The target is a DUF4440 domain-containing protein: MKELLVTYYKGFAQKANWEQTLDEDFVFIMNDGEPLLGKQAYVKMCRNFCKSYQTMRVNQTIIEGDNAFVLGNYDWILPDGSTQSGNVAEIWKAENGLLKELKIYFHK

The starting design is an 82-residue minibinder: SAAEIEALIREIGRELEELVRRGGANAEAEIVIDDDGSRQLAVFIERDDPDSDSFEWVGIFVNLDTATPETLRRALRIVRSQ

Backbone model:
């Protein structure tokens, strides 16, 4: 689990090799909303998010087997040039050596 | 100015080298091409103990096509705080 997440975050920042960590049937859920189904849909959504953020932090991790809890913080650039910050809690599940699910709880 | 931006990028690189030299962190900077063709300075700082189940990670991303010296000074302040 740890190696998988480290590969994901490093690759996510470098815009390379992070997509390979995701299962084809990956599921993304934000704030208990409607699930976004499938790896390609998640990748497309993430590419849009990446255009606006400036800083991403992983401040705390707790890993147990194929489950992980991550506390983080994001800064991003708004259209007017100002910076906005938000805290995020992430719950990851892995299966068969790939990331299978991400739930996030995101607050500004 | 372009010269000031280049100097700040070099300063960030020196701070990352010092951070790695002090130990306890893996850190680097790269210039990457984003999916819209823009050039980005991507900085990451990772604290990972191979004998531990946990890690800490900081990523900093600066669009070099629109950057100002202040954008890079902010990035430098974050690196220095690590």
């Amino acid at each position: 689990m740890k190696e998988l997440l480290v590969t994901y975050y490093k690759g996510f920042a470098q815009k390379a090799n992070w997509e390979q960590t995701l299962d084809e049937d990956f599921v993304f859920i934000m704030n208990d909303g409607e699930p976004l189904l499938g790896k390609q849909a998640y990748v497309k959504m993430c590419r849009n998010f990446c255009k606006s953020y400036q800083t991403m932090r992983v401040n705390q991790t707790i890993i147990e087997g194929d489950n992980a809890f991550v506390l983080g913080n994001y800064d991003w650039i708004l259209p007017d040039g100002s910076t906005q910050s938000g805290n995020v809690a992430e719950i990851w599940k892995a299966e068969n050596g790939l990331l299978k699910e991400l739930k996030i709880y995101f607050h500004k | 100015s372009a010269a000031e931006i280049e100097a700040l990028i070099r300063e960030i690189g020196r701070e990352l080298e010092e951070l790695v030299r002090r130990g306890g962190a893996n850190a680097e900077a790269e210039i990457v091409i984003d999916d819209d063709g823009s050039r980005q300075l991507a900085v990451f700082i990772e604290r990972d103990d191979p004998d531990s189940d946990s890690f800490e990670w900081v990523g900093i991303f600066v669009n070099l096509d629109t950057a100002t010296p202040e954008t890079l000074r902010r990035a430098l302040r974050i690196v220095r705080s690590q």

The site has two adjoining parts. Target residues Gln54 to Thr61 offer a strand edge that pairs with the binder's third strand. Beside it, a target helix presents Leu5, Val6, Tyr9 and Ala13, with Lys2, Lys10, Lys15, Arg47 and Lys51 adding positive charge around the site. All structures and binding effects here are predicted, not measured.

Each round alters the best design so far, called the reference. Substitutions always refer to the binder.

## Round 1: E46L, F61N, T71Q

What do E46L, F61N and T71Q do to the starting design?

Prediction: The variant comes out ahead and becomes the reference. On binder strand 2, Leu46 rests against target Val6, a nonpolar partner that glutamate only grazed. Binder Asn61 gives up phenylalanine's contacts with target Ala13 and Tyr53 but keeps the backbone pairing with Gln54, to which binder Gln71 adds a hydrogen bond. These gains may outweigh the lost ring, though no substitution is isolated.

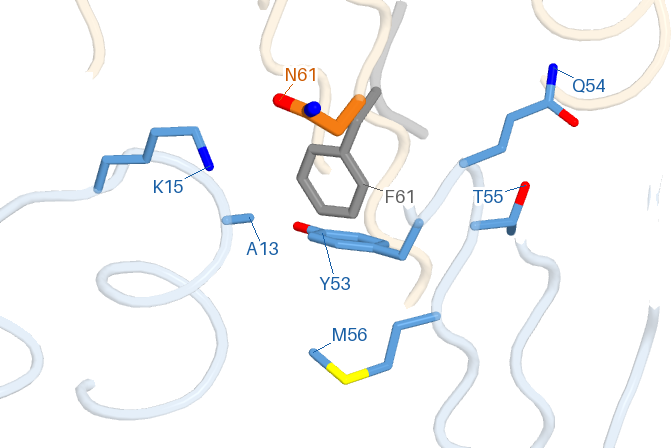
F61N near target Ala13, Tyr53 and Gln54, with the old side chain gray, the new one orange and target residues blue. Here and below, any dashes link polar atoms that lie close in one sampled model; the text follows the consensus of the predictions, so the two can differ.

## Round 2: D34E, F55V, R74L

How does the reference respond to D34E, F55V and R74L?

Prediction: Computed affinity falls. The binder's loop residue Phe55 touches target Lys2, Leu5, Val6, Tyr9, Val58 and Thr61, whereas valine reaches only Thr61. On binder helix 2, Leu74 loses arginine's salt bridge to target Asp75. Binder Glu34 preserves the bridge to target Lys15, so the other two substitutions are likelier causes.

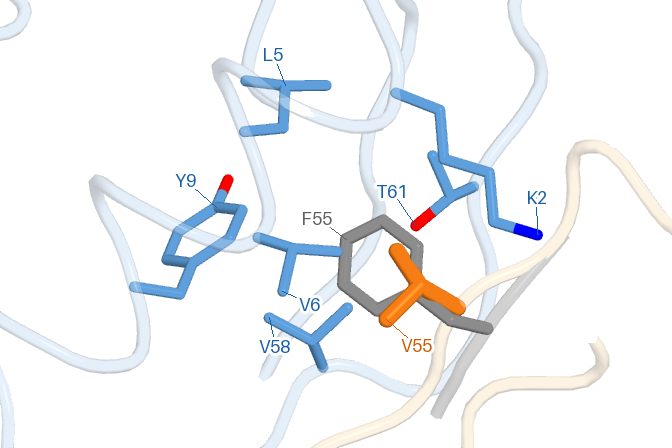
F55V beside target Leu5, Val6, Tyr9 and Thr61.

## Round 3: E30K, D53G, F55H

What follows from combining E30K, D53G and F55H?

Prediction: The set is expected to be damaging. Binder His55 retains target Lys2 and the backbone bond to Thr61, but its smaller, more polar ring leaves the nonpolar cluster, which plausibly costs binding. Binder Gly53 has no lasting contact, and the same loop loses its backbone bonds to target Lys2. Binder Lys30 moves against target Gln14.

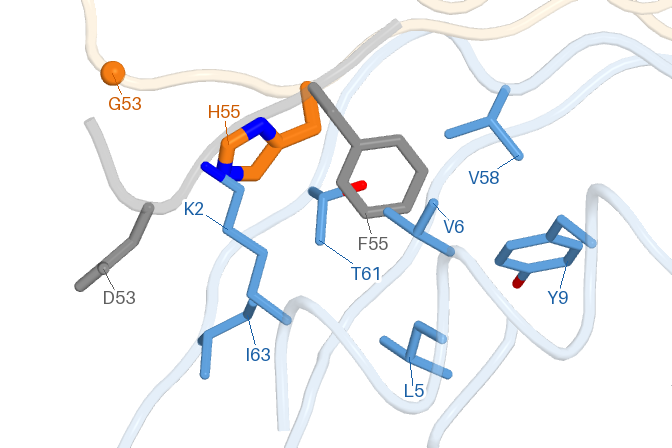
F55H and D53G with target Lys2, Tyr9, Thr61 and Ile63.

## Round 4: L46F, D53Y, E56D

Where do L46F, D53Y and E56D leave the design?

Prediction: It comes out behind. Binder Phe46 meets target Val6 as leucine did, binder Tyr53 gains target Ile63, and binder Asp56 remains peripheral. However, binder Phe55 loses target Val58, and binder Phe44 loses target Gln14. The added rings may unsettle their neighbors.

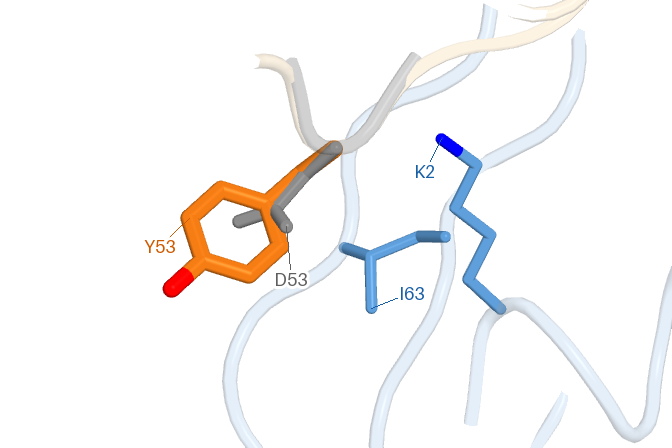
D53Y near target Lys2 and Ile63.

## Round 5: D34F, D53M, F55Y

Do D34F, D53M and F55Y help or hurt?

Prediction: Modelled affinity falls. Binder Phe34 touches target Lys15 and Lys51 but cannot form aspartate's salt bridge, and neighboring Asp35 loses its bridge to target Arg47. Binder Met53 reaches target Ile63. Binder Tyr55 keeps most of phenylalanine's contacts, except target Val58. Either the lost charge pairs or the added hydroxyl could be responsible.

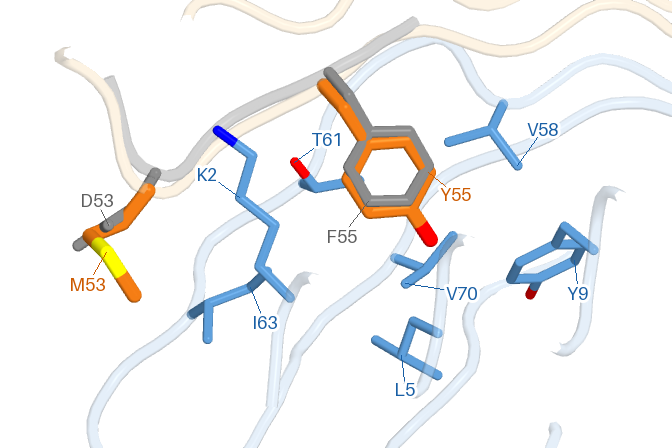
F55Y and D53M with target Leu5, Tyr9, Val58 and Ile63.

## Round 6: D34Y, F44K, W57A

What happens with D34Y, F44K and W57A?

Prediction: Computed affinity rises, and all three enter the reference. On binder strand 1, Tyr34 trades a salt bridge with target Lys15 for contact with Arg47 and Lys51, whose long side chains can lie along a ring. Binder Lys44 replaces contacts with target Lys10 and Gln14 with a hydrogen bond to the Phe12 backbone. Binder Ala57 keeps its pairing with target Val58 but sheds tryptophan's contacts with Tyr9, Lys10, Ala13 and Met56. A net gain need not mean that each substitution helps.

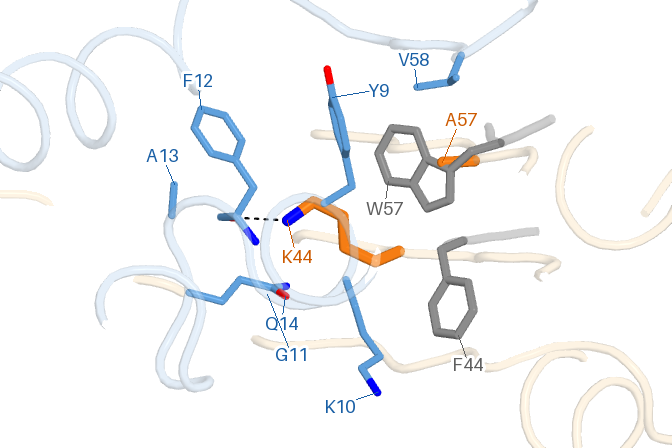
W57A and F44K beside target Tyr9, Lys10, Phe12 and Val58.

## Round 7: E28D, Q40E, D53P

How do E28D, Q40E and D53P compare with this reference?

Prediction: They are expected to be tolerated, with about the same result, and the reference stays. All three binder positions only skim the target before and after: 28 near Gln14, 53 near Lys2, Thr61 and Ile63, and 40 shifting from Cys50 and Lys51 toward Lys15. Such light contact may explain the indifference.

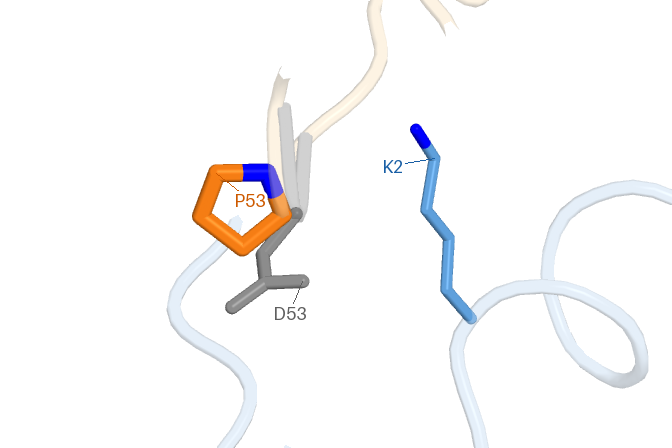
D53P near target Lys2.

## Round 8: I78W

What does I78W do alone?

Prediction: Modelled affinity falls sharply. Ile78, on binder helix 2, just brushes target Thr55 and Arg57, and tryptophan finds no stable partner. Nearby binder Arg74 loses its hydrogen bond to target Thr55 and its salt bridge to Asp75. The bulky ring may change how this helix sits.

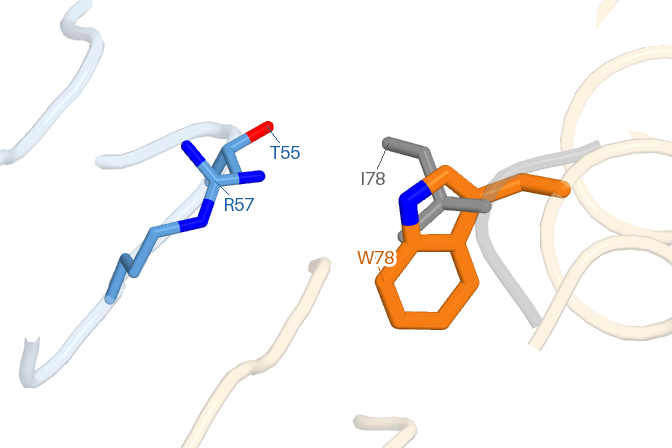
I78W near target Thr55 and Arg57.

## Round 9: V58Y

How does V58Y, in the binder's third strand, fare?

Prediction: It comes out behind. Binder Tyr58 lies against target Thr55 and Arg57, which valine scarcely reached, while binder Arg74 loses its hydrogen bond to Thr55. The ring may displace a polar interaction worth more than the added contact.

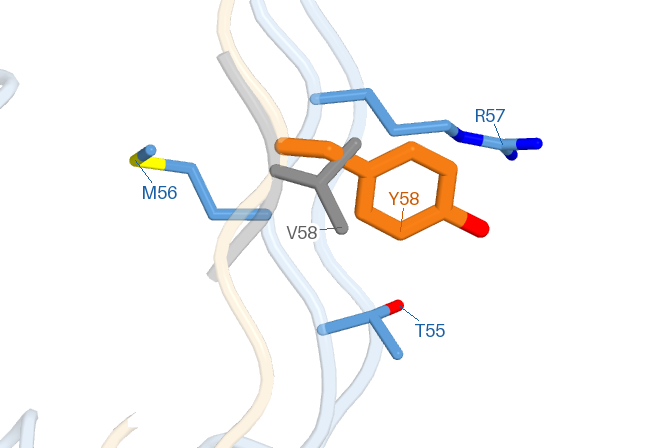
V58Y beside target Thr55, Met56 and Arg57.

## Round 10: A42S, V58Y, G59F

What if V58Y comes with A42S and G59F?

Prediction: The combination is computed to be damaging. Binder Ser42 loses the backbone bond to target Gln14. Binder Tyr58 again meets target Thr55 and Arg57, and binder Arg74 again releases Thr55. Binder Phe59 keeps its pairing with target Met56 and adds packing against that residue and Tyr9. Since V58Y is unfavorable alone, the other substitutions' effects remain unclear.

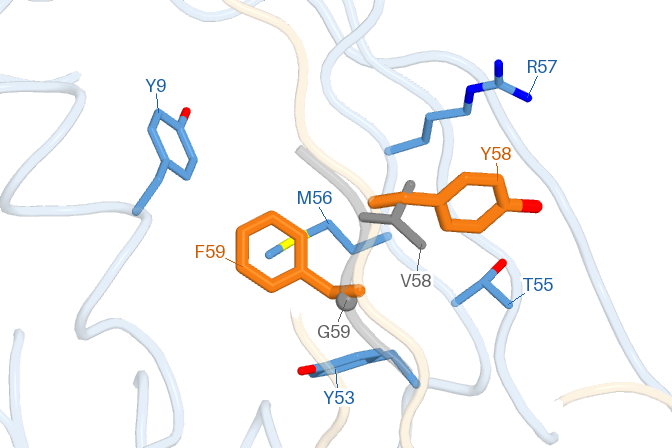
G59F and V58Y with target Tyr9, Thr55, Met56 and Arg57.

## Round 11: Y34D

What is the effect of Y34D, which restores the starting aspartate?

Prediction: Expected affinity falls. Binder Asp34 still touches target Lys51 but loses Arg47, and binder Asp36 loses its salt bridge to Lys51. This isolates a benefit of tyrosine: despite the positive surroundings, a ring spanning both target side chains seems to serve better than a short acid.

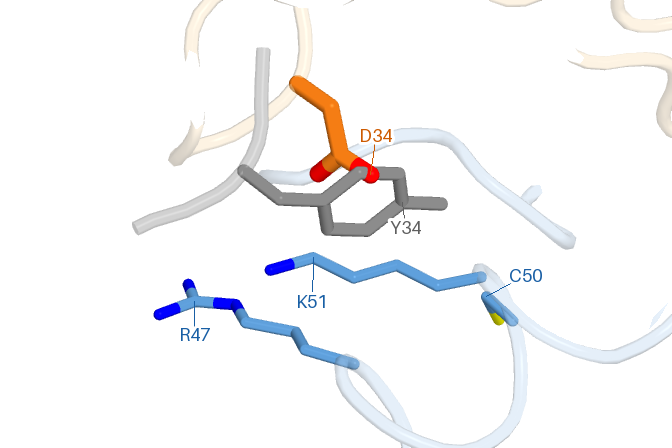
Y34D beside target Arg47, Cys50 and Lys51.

## Round 12: K44F, N61I, I78V

Where do K44F, N61I and I78V place the design?

Prediction: It comes out about level, so the reference is unchanged. Binder Phe44 settles against target Tyr9, Lys10 and Ala13. Binder Ile61 keeps target Tyr53 and the Gln54 pairing and gains Ala13, but loses asparagine's hydrogen bond to the Cys50 backbone. Binder Val78 stays marginal. Gains and losses may cancel.

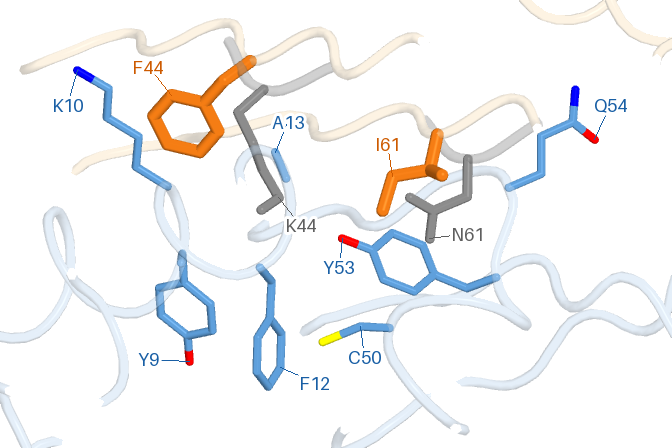
K44F and N61I with target Tyr9, Ala13, Cys50 and Tyr53.

## Round 13: K44F

And what does K44F do by itself?

Prediction: It is computed to be advantageous and joins the reference. Binder Phe44 exchanges lysine's bond to the target Phe12 backbone for contact with Tyr9, Lys10 and Ala13, probably a better match for this largely nonpolar helix face. Binder Glu28 also gains a salt bridge to target Lys10. By comparison, N61I and I78V together appear to offset this benefit in round 12.

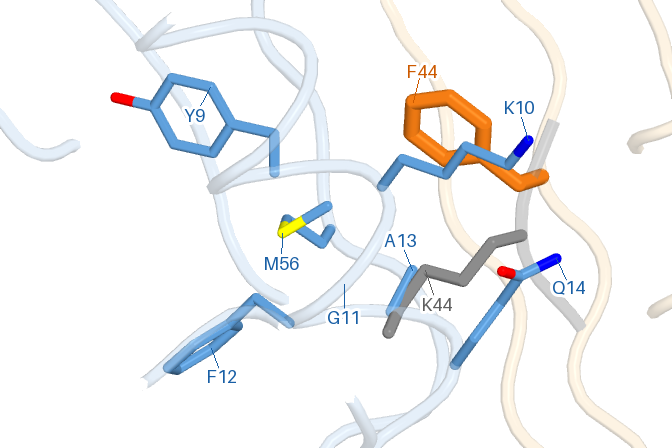
K44F beside target Tyr9, Lys10, Phe12 and Ala13.

## Round 14: G59H

What comes of adding a side chain with G59H?

Prediction: Modelled affinity falls. Binder His59 keeps glycine's pairing with target Met56, touches Ala13, Tyr53 and Met56, and hydrogen-bonds to Tyr53. Yet binder Tyr34 and Asp35 lose interactions with target Arg47. A large side chain here may wedge the binder away from contacts elsewhere.

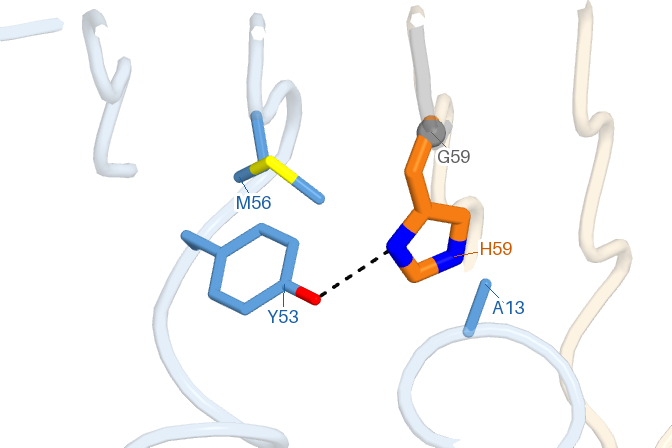
G59H among target Ala13, Tyr53 and Met56.

## Round 15: Y34Q, F55T, I78E

How do Y34Q, F55T and I78E fare together?

Prediction: The variant comes out far behind. Binder Gln34 loses tyrosine's hold on target Arg47 and Lys51, and binder Asp35 and Asp36 lose their salt bridges. Binder Thr55 retains only the backbone bond to target Thr61. Binder Glu78 gains a bridge to target Arg57, apparently too little to replace two aromatic anchors.

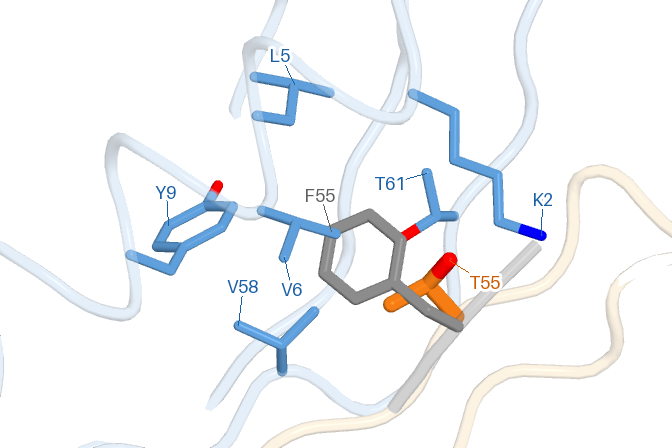
F55T beside target Leu5, Val6, Tyr9 and Thr61.

## Round 16: D35W, F55T, N61E

What results from D35W, F55T and N61E?

Prediction: Computed affinity falls steeply, and the reference stands. The binder cannot be placed reliably, so only the old contacts offer clues. Binder Asp35 paired with target Arg47, binder Phe55 filled the nonpolar cluster, and binder Asn61 hydrogen-bonded to target Lys15 and the backbones of Lys51 and Tyr53. Disturbing all these together may be too costly.

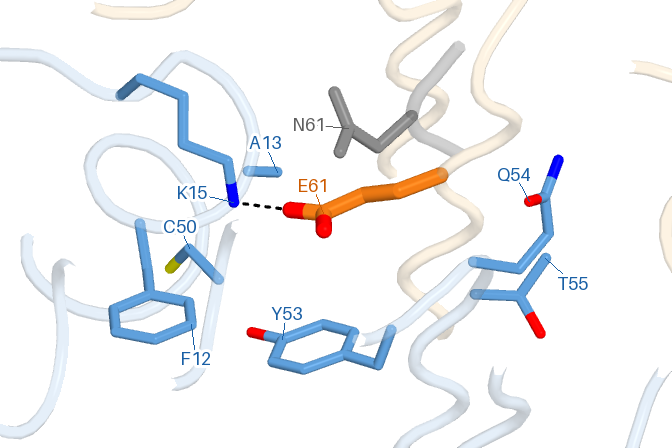
N61E near target Lys15, Tyr53 and Gln54.

## What the target favors

The best design overall, from round 13, carries D34Y, E46L, W57A, F61N and T71Q, and comes out far ahead of the start in the prediction.

Its sequence is: SAAEIEALIREIGRELEELVRRGGANAEAEIVIYDDGSRQLAVFILRDDPDSDSFEAVGINVNLDTATPEQLRRALRIVRSQ

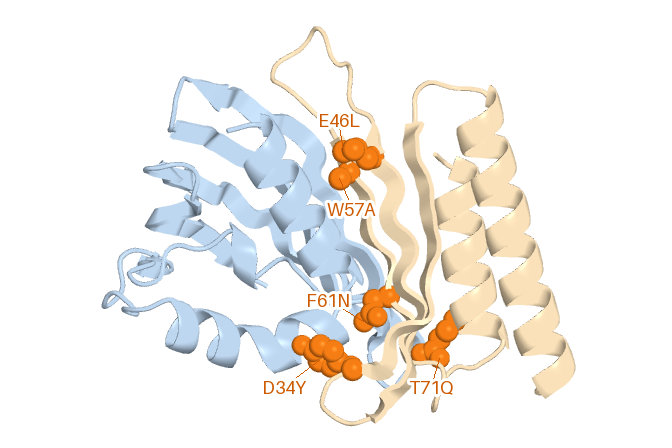
The final complex, with the target pale blue, the binder pale orange and side chains that differ from the start as orange spheres.

The predictions favor a binder strand whose positions 57, 59 and 61 pair with the backbones of target Val58, Met56 and Gln54. Alanine suffices at 57, glycine is preferred to the rings tried at 59, and asparagine supplies extra hydrogen bonds at 61.

Against the target's nonpolar helix face, they favor binder Phe44, Leu46 and Phe55, although only Phe44 is tested alone. At the positive rim, they favor binder Tyr34 across target Arg47 and Lys51, with acidic binder residues at 28, 35, 36 and 48 forming salt bridges. Binder Arg74 complements target Asp75.

The predictions argue against bulky rings at binder positions 58, 59 and 78, a short acid at 34, and lysine at 44. Every variant replacing binder Phe55 also falls behind, always alongside other substitutions. Added local contact often fails to raise predicted affinity when it disturbs interactions nearby.